The site poses a problem of mixed chemistry: a binder has to cover a largely helical surface where nonpolar side chains lie right beside charged ones, and a buried charge needs a partner to replace the water it loses. The target is a cyclic nucleotide-binding protein from the Terrabacteria group.

Target sequence: MANLDMFHNDPSLRALKAGEVVFSAGDQGDAMYVVVEGSVDIILPDGTVVATVAPGGIFGEMAIVDGRERSATATAKEASKVAPINTRRFTYLVQNTPFFAIEVMRTMAERLRTMDAKGIGPV

Starting minibinder, 92 residues: DFDEEFDEIFSEAFSKKERKFYKKEFKEGMKDAGFSPSEQKEVLSLVKDVVKSLKNKANKDNDKGFSTALITKFLYAVMTILKLIKKKNKKQ

This is the structural model for those sequences.
């Protein structure tokens, strides 16, 4: 999970109401997010929830990594705060913070194992 | 040793030629990104955990093609991140 200390007082924090959509499957996206407070559900087009992202967790990273459209919908499960990380900031963080790069890789591995356990093919 | 661990991890999923390609890309990518030996070990540990999990499921379901596709996607995503780090070293 990402180190919340670097995002706790981030001036770019977004407050989300329960049920508020951060992005939808099929959207073009150039940002990923860190959950600072609350939780965010990652929902496939068929309605399957593949992850509920807790504080310190990240989501939306694959659109930055592979440049493809969003493969899932991200919706606040409860009142939440998230820190947006656009492509430029993502590049800066992975270049200067090896821990952050490894945490992104860890998140990808965890999501892959969850999708495989549910019999969901590669996206 | 990275080469030995890589071969152990992927011997059932990839051909000898494919393993040689991925080993080279990972080894060079992590070195070019400036990862310490500890950080390189962490990345290999993540890769090992992914392969172990998918291999156990594939043996149970007899579906090795599905597992190889997932492993390949993960490897390419990791290599993409490493290339972003490399660009800083060349473009700064």
């Amino acid at each position: 999970m990402a180190n919340l200390d670097m995002f706790h007082n981030d001036p770019s924090l977004r407050a989300l109401k329960a049920g508020e959509v951060v992005f939808s499957a099929g959207d073009q996206g150039d940002a990923m997010y860190v959950v600072v407070e609350g939780s965010v559900d990652i929902i496939l087009p068929d309605g399957t929830v593949v992850a509920t992202v807790a504080p310190g967790g990240i989501f939306g990273e694959m659109a930055i990594v592979d440049g493809r459209e969003r493969s899932a919908t991200a919706t606040a499960k409860e009142a939440s705060k998230v820190a947006p990380i656009n492509t430029r900031r993502f590049t800066y963080l992975v270049q200067n913070t090896p821990f952050f790069a490894i945490e992104v890789m860890r998140t990808m591995a965890e999501r892959l194992r969850t999708m495989d356990a549910k019999g969901i093919g590669p996206v | 040793d990275f080469d030995e661990e890589f071969d152990e991890i992927f011997s059932e999923a990839f051909s000898k030629k494919e393993r040689k390609f991925y080993k080279k890309e990972f080894k060079e990518g992590m070195k070019d990104a400036g990862f310490s030996p500890s950080e390189q070990k962490e990345v290999l540990s993540l890769v090992k955990d992914v392969v172990k999990s998918l291999k156990n499921k594939a043996n149970k379901d007899n579906d090795k093609g599905f597992s190889t596709a997932l492993i390949t996607k993960f490897l390419y995503a990791v290599m993409t991140i490493l290339k972003l780090i490399k660009k800083k070293n060349k473009k700064q």

All structures and binding outcomes here are computed, and would need experiments to confirm them.

The binder meets the target mainly through its third and fourth helices. Helix 3 runs along the target from Pro98 to Ala117, with binder Glu42 forming a salt bridge to target Arg106. Helix 4 lies across the target's Met105, Met108 and Leu112, and also reaches its Val65 and the stretch from Phe90 to Asn96. Each variant is made from, and compared with, the best design so far, called the template.

As for Asp63 to Asn, the binder ends up with about the same predicted binding as before. This loop residue makes no lasting contact with the target in either form, so removing its negative charge probably alters little at the interface. The starting design remains the template.

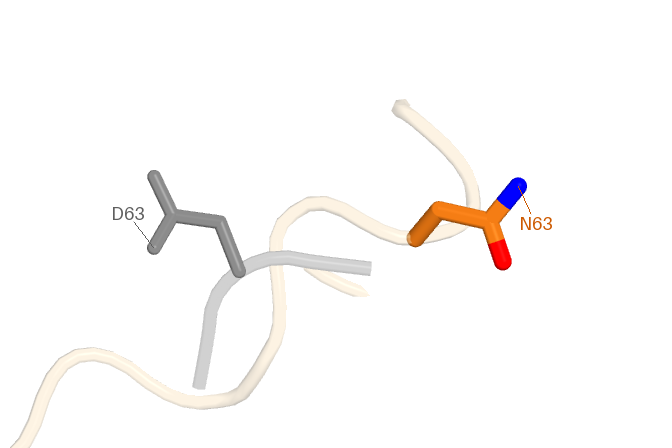
Asp63 to Asn, with the old binder laid onto the new pose, the old side chain gray and the new one orange; target residues, blue in close-ups, are too distant to draw here. Here and below, any dashes link polar atoms that lie close in one sampled model; the text follows the consensus of the predictions, so the two can differ.

Ser53 to Asp renders the binder far less potent in the prediction. The serine, on helix 3, rests against the target's Arg113. An aspartate might seem a natural partner for arginine, but the variant cannot be placed on the target with confidence. One possible reason is that this spot is too enclosed for a carboxylate to keep its water. The edit is dropped.

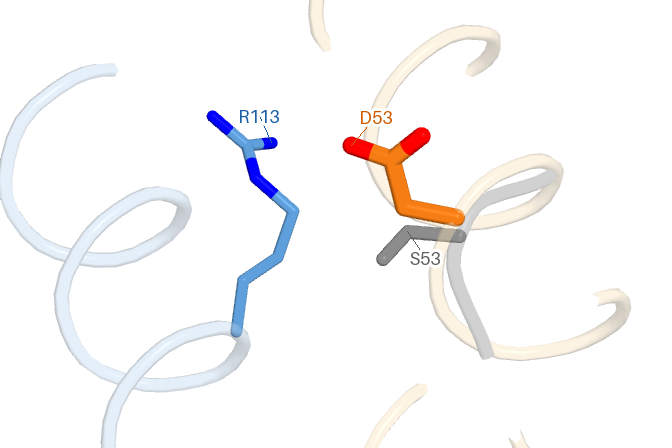
Ser53 to Asp, beside the target's Arg113.

What is modeled next is Leu46 to Val, Val50 to Ala and Lys88 to Ala, and the combination appears to enhance binding. On helix 3, Val46 keeps the leucine's contact with target Arg106 but not with Met105, while Ala50 still meets target Ala109. On helix 4, position 88 gives up a hydrogen bond to target Asn96 and stays against Gln95. The alanine also touches target Thr91, and its backbone bonds to Gln95 as that of binder Leu84 lets go.

Binder Ala77 and Ile81 gain the target's Val65 and Phe90, respectively. Smaller side chains may let the helices settle closer, though no one edit can be credited. All three enter the template.

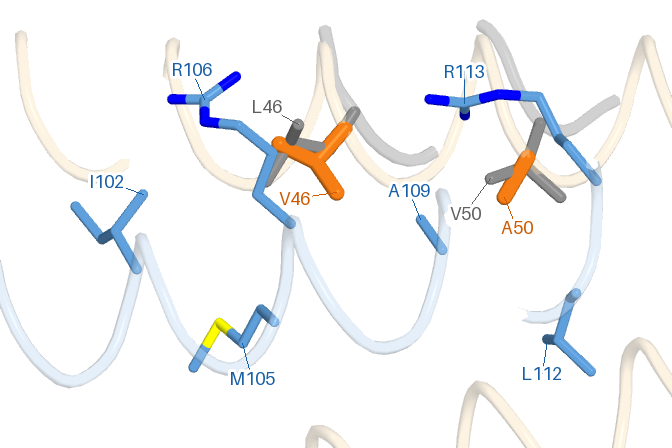
Leu46 to Val and Val50 to Ala, with target residues including Met105, Arg106 and Ala109.

The predicted change in binding for Val46 to Gln with Leu70 to Ile is a large decrease. In the template, Val46 leans on target Arg106, and Leu70, on helix 4, only grazes target Leu112. The variant has no reliable bound arrangement. A polar amide may suit the packing at 46 poorly, or branching near the backbone may disturb position 70, but the two cannot be separated. Neither is kept.

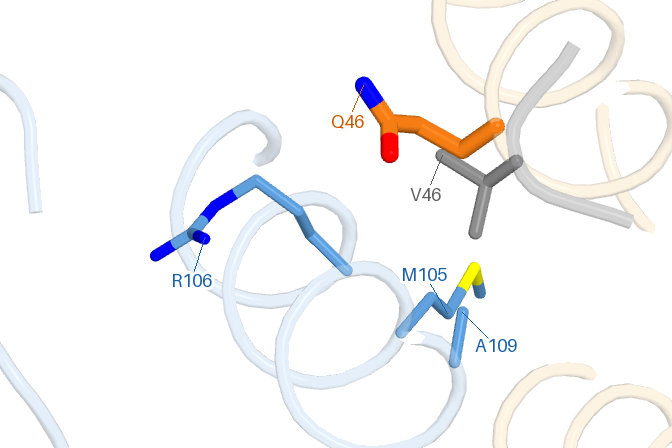
Val46 to Gln, with the target's Met105, Arg106 and Ala109.

If the binder is edited from Ser53 to Ile, it is expected to bind more strongly. Where serine meets only the target's Arg113, isoleucine also reaches Glu110 and Leu112. Arginine and glutamate have hydrocarbon stems beneath their charged tips, and with the leucine these plausibly make a nonpolar seat. Binder Lys57 gains a hydrogen bond to the backbone of Arg113, and Leu70 picks up target Met115, although Ala77 leaves target Val65. This variant becomes the template.

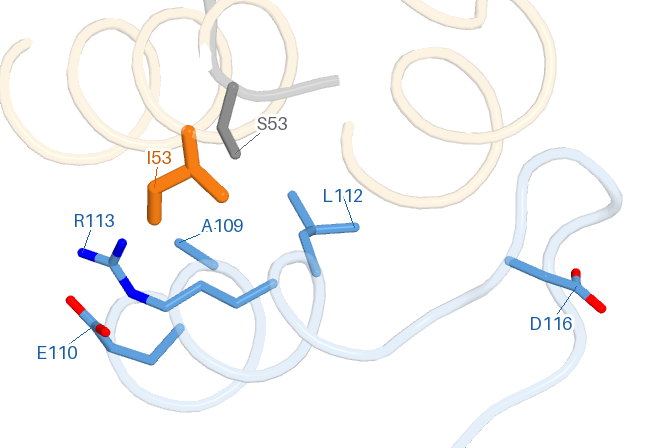
Ser53 to Ile, with target residues including Glu110, Leu112 and Arg113.

The edits are Ile53 to Val, Lys57 to Ser and Lys73 to Tyr, and the modeled hold on the target is far looser. Valine retains only target Arg113. On the same helix, Ser57 bonds to target Asp116, replacing the lysine's hydrogen bonds to the backbone of Arg113 and Met115. On helix 4, Lys73 just brushes target Gly119, whereas tyrosine lies against the target's Met62 and Pro122 and bonds to its Asp66. These new contacts may fail to repay the losses along helix 3, or may themselves pull the binder out of place. The template stands.

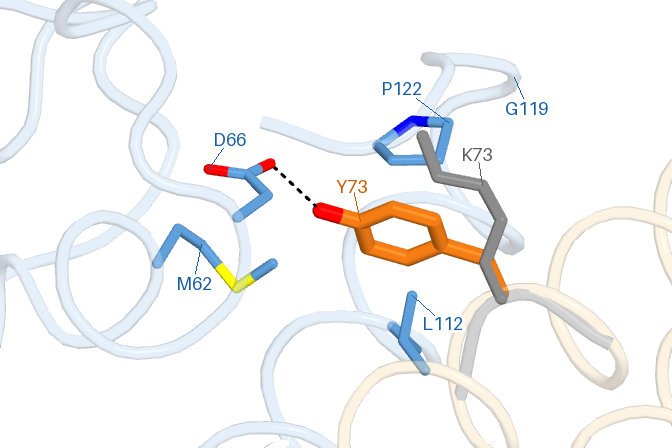
Lys73 to Tyr, with target residues including Met62, Asp66, Gly119 and Pro122.

As for Ser67 to Gln, the binder ends up binding worse in the prediction. The loop serine lies at the edge of contact with target Ala117, and glutamine finds no steady partner. Farther off, binder Ile53 loses target Glu110 and Leu70 loses target Met115. The cost may be indirect, since the local contacts hardly explain it. Serine stays.

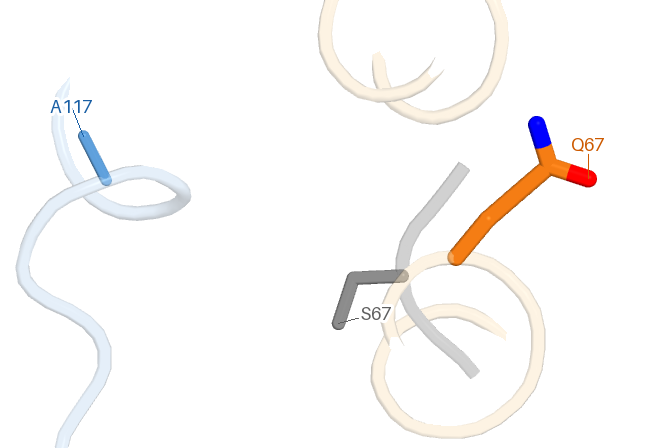
Ser67 to Gln, near the target's Ala117.

Together, Lys73 to Ser, Val78 to Phe and Ala88 to Gln render the binder far less potent, as computed. All lie on helix 4, where Lys73 skims target Gly119, Val78 sits on target Met105, and Ala88 touches target Thr91 while bonding through its backbone to Gln95. No dependable pose emerges for the variant. Crowding from the larger residues at 78 or 88 is a reasonable guess, and none of the edits goes forward.

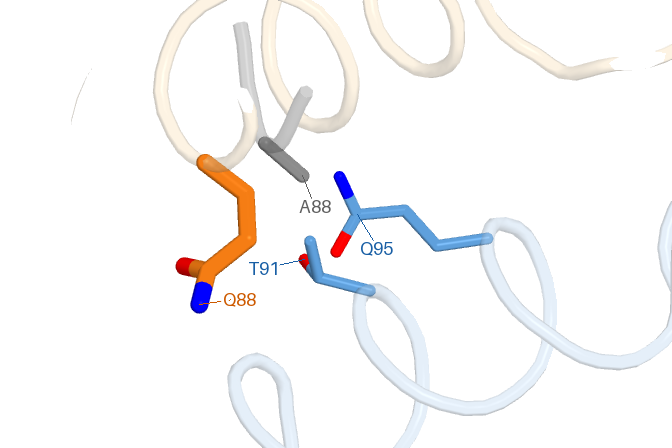
Ala88 to Gln, with the target's Thr91 and Gln95.

Here the modeled edit is Lys91 to Asn, and it appears to leave binding essentially unaffected. Binder position 91 sits at the end of helix 4, where neither side chain holds a contact with the target, so its charge and length seem to matter little. The template keeps lysine.

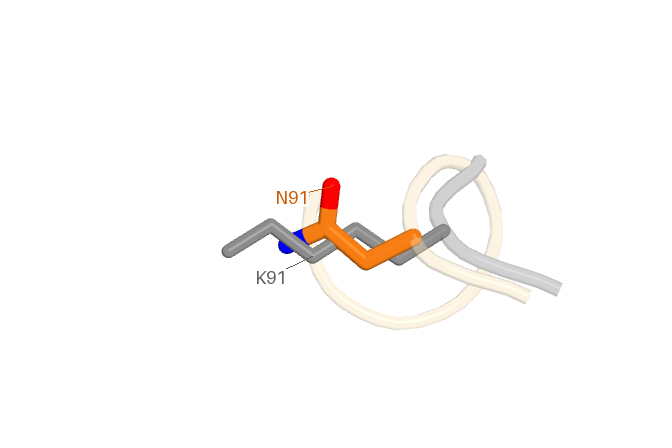
Lys91 to Asn, with no target residue near enough to draw.

For Phe74 to Tyr, the computed change in binding is a steep decrease. The phenylalanine, on helix 4, nestles among the target's Met108, Ala109 and Leu112. Tyrosine keeps these neighbors and adds a hydrogen bond to the backbone of target Met105. However, binder Ile53 loses target Glu110 and Leu112, and Lys57 loses its bond to target Arg113. Making room for a hydroxyl in this nonpolar patch probably displaces helix 3, at a cost the new bond cannot cover. Phenylalanine is retained.

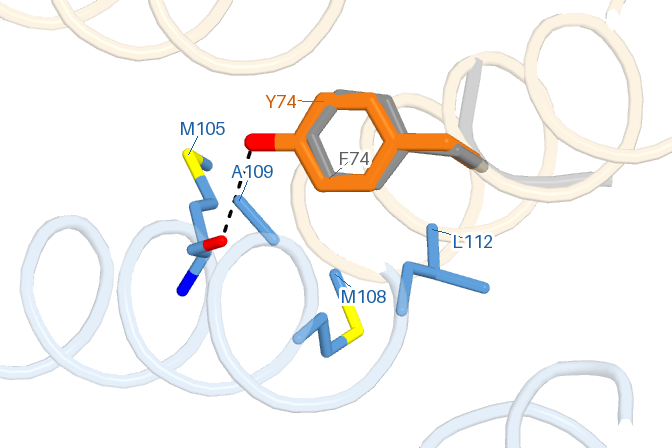
Phe74 to Tyr, among the target's Met105, Met108, Ala109 and Leu112.

If the edit is Ile53 to Thr, the binder is predicted to bind less strongly. Threonine branches like isoleucine but is shorter and polar, and it keeps target Arg113 while losing Glu110 and Leu112. Binder Val46 also parts from target Met105, Leu70 parts from target Met115, and Lys57 loses its bond to Arg113. Serine, valine and threonine all reach only the arginine, which suggests that isoleucine's extra nonpolar length matters. Ile53 stays.

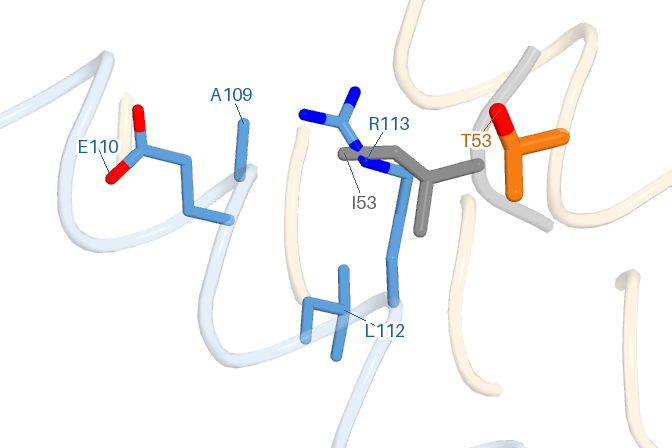
Ile53 to Thr, with the target's Ala109, Glu110, Leu112 and Arg113.

The change is Lys57 to Tyr with Ile85 to Leu, and the predicted effect is a much looser hold. Tyrosine makes no stable contact where lysine bonds to the target's backbone at Arg113 and Met115. On helix 4, Leu85 touches target Val94 just as isoleucine does. The binder shifts on the target, and Ile53 loses target Glu110. The missing lysine bonds look the likelier cause, though neither edit is tested alone. Both are discarded.

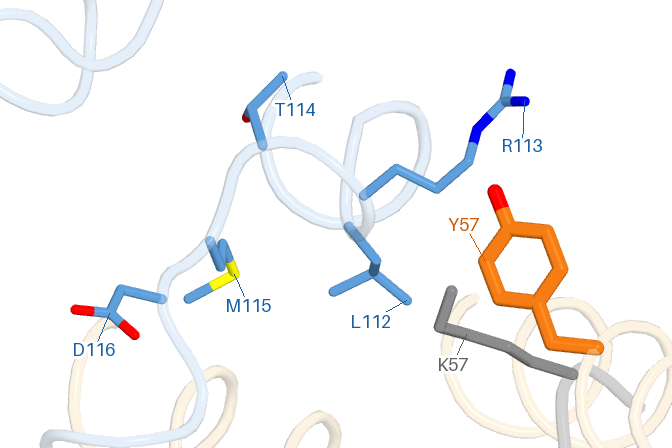
Lys57 to Tyr, beside the target stretch from Leu112 to Asp116.

As for Lys57 to Met, Val78 to Tyr and Leu82 to Ile, the binder ends up with far worse predicted binding. In the template, Val78 and Leu82 both press on target Met105 from helix 4, while Lys57 bonds to the target's backbone. The variant's placement is too uncertain to yield contacts. Methionine has much of lysine's length but lacks its hydrogen-bonding amine, and tyrosine may be too bulky against Met105. The template is unchanged.

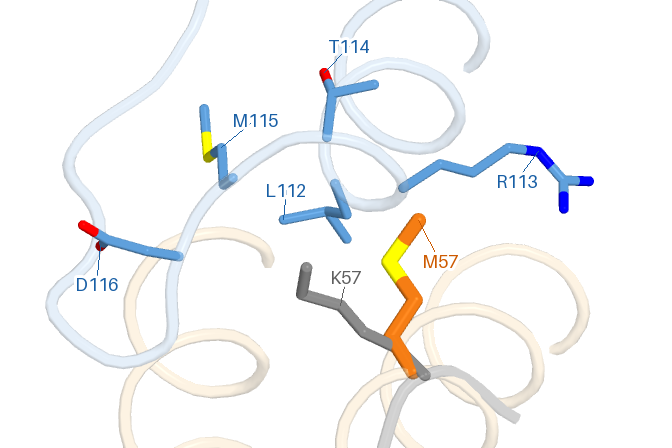
Lys57 to Met, with the variant laid onto the earlier design's pose beside target residues Leu112 to Asp116.

Lys57 to Asp with Val78 to Tyr renders the binder far less potent by prediction. Again no trustworthy pose shows what becomes of the lysine's backbone bonds or the valine's contact with target Met105. Aspartate is short and cannot donate hydrogen bonds to backbone carbonyls. Every variant with an aromatic ring at 78 loses its defined pose, which hints at crowding, but each carries other edits too. Neither edit is adopted.

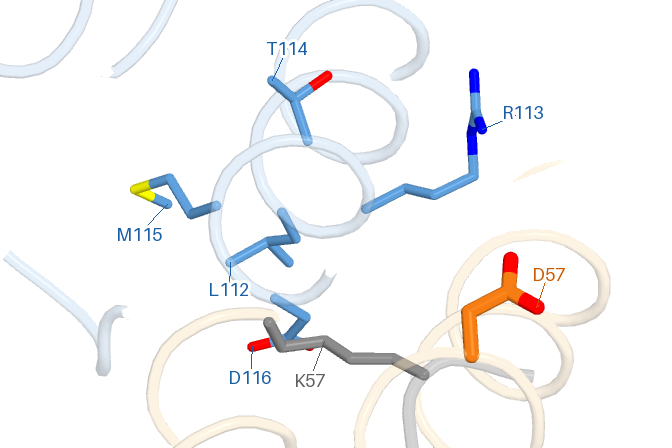
Lys57 to Asp, with target residues Leu112 to Asp116.

What is modeled in this case is Glu39 to Met with Asp61 to Thr, and the pair appears to strengthen binding. Both sit on helix 3. Glu39 lies against the target's Pro98 and Ile102, a nonpolar patch with little to offer a carboxylate; methionine keeps both and adds Phe99. Position 61 has no persistent contact before or after. Elsewhere, one hydrogen bond from binder Lys57 moves along the target's backbone from Arg113 to Leu112, and binder Phe35 leaves Ile102. The contacts point to methionine, but an indirect contribution from threonine cannot be excluded. Both join the template.

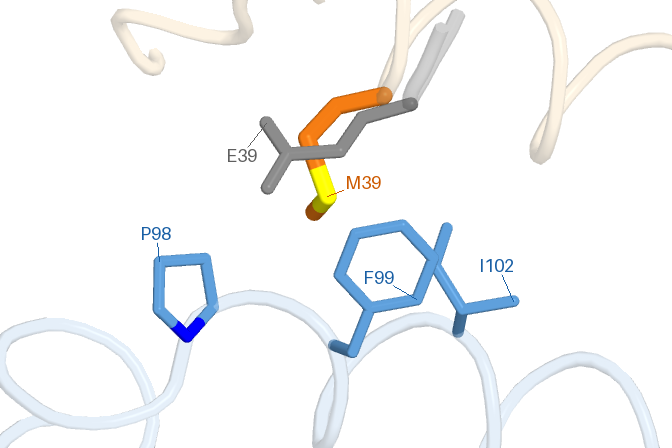
Glu39 to Met, with the target's Pro98, Phe99 and Ile102.

The expected change in binding for Phe74 to Tyr with Leu84 to Ile is a large decrease. Tyr74 again keeps the ring's contacts and bonds to the backbone of target Met105, while position 84, on helix 4, trades target Thr87 for Phe90. On helix 3, Val43 gains target Ile102, but Met39 and Glu42 lose target Phe99 and Ile53 loses target Glu110. Given its earlier showing alone, the tyrosine could account for this outcome. Both edits are set aside.

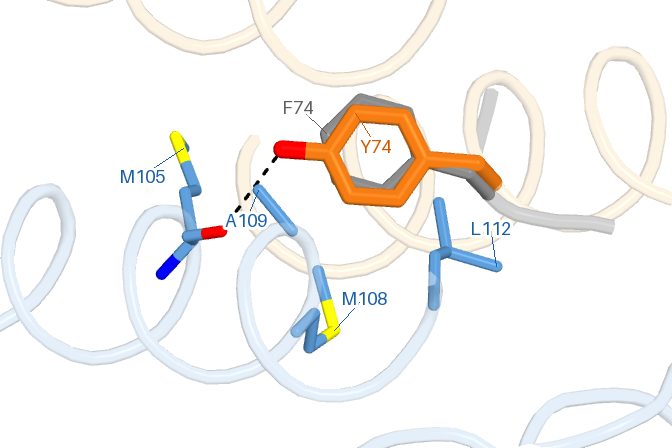
Phe74 to Tyr, with the target's Met105, Met108, Ala109 and Leu112.

If the binder takes Val43 to Thr, Asp63 to Asn and Leu84 to Ile, it is expected to bind less strongly. Position 43, on helix 3, stays in glancing contact with target Ile102 and Met105, and loop position 63 still has no partner. Ile84 again moves from target Thr87 to Phe90, which binder Ile81 now loses. Target Glu110 and Met115 also slip from binder Ile53 and Leu70, respectively. A hydroxyl beside nonpolar residues, or competition for Phe90, could be responsible. The template stays as it is.

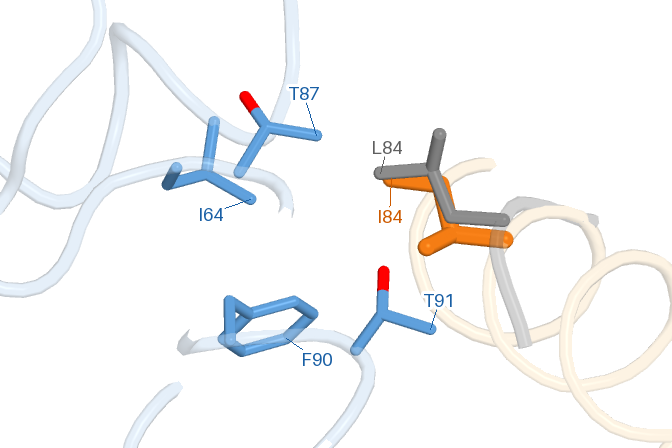
Leu84 to Ile, with the target's Ile64, Thr87, Phe90 and Thr91.

Phe74 to Tyr, made alone on the current template, renders the binder far less potent in the model. The ring keeps target Met108, Ala109 and Leu112, and the bond to the backbone of Met105 reappears. Binder Val43 and Ala50 gain target Ile102 and Ala109, respectively, but Ile53 loses target Glu110 and Leu112, and Lys57 comes away from target Arg113. The hydroxyl thus seems sufficient to unsettle this end of helix 3, with no edit at 84. It is not kept.

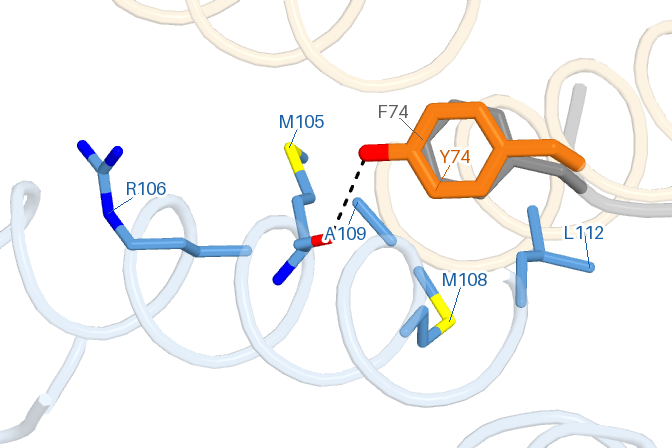
Phe74 to Tyr, with the target's Met105, Arg106, Met108, Ala109 and Leu112.

The best design overall carries Glu39 to Met, Leu46 to Val, Val50 to Ala, Ser53 to Ile, Asp61 to Thr and Lys88 to Ala. It is predicted to bind far better than the starting design, and its interface is modeled with confidence.

Final sequence: DFDEEFDEIFSEAFSKKERKFYKKEFKEGMKDAGFSPSMQKEVLSVVKDAVKILKNKANKTNDKGFSTALITKFLYAVMTILKLIKKANKKQ

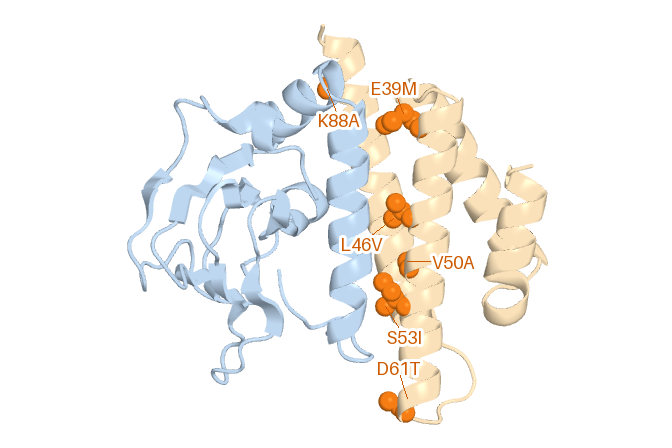
The whole final complex, with the target pale blue, the binder pale orange and the side chains that differ from the start as orange spheres.

The predictions favor a closely fitted nonpolar face across two helices, with polar contacts at its edges. The clearest preferences, resting on single edits, are for isoleucine at binder position 53, spanning target Glu110, Leu112 and Arg113, and for phenylalanine over tyrosine at 74, against target Met108, Ala109 and Leu112. Combined edits support methionine at 39, over target Pro98, Phe99 and Ile102, and small side chains at 46, 50 and 88. Aliphatic Val78, Ile81 and Leu82 cover target Met105. Around this core, binder Glu42 pairs with target Arg106, Lys57 bonds to the target's backbone at Leu112 and Met115, and Asn89 and the backbone of Ala88 bond to target Gln95.

The predictions disfavor a short polar or acidic residue at 53, a ring hydroxyl at 74 and glutamine at 67. Less certainly, because those edits never come alone, they disfavor aromatic bulk at 78 and replacing Lys57. Asparagine at 63 or 91, away from the interface, makes little difference. Here an added hydrogen bond does not improve predicted binding when it comes at the expense of the packing around Ile53.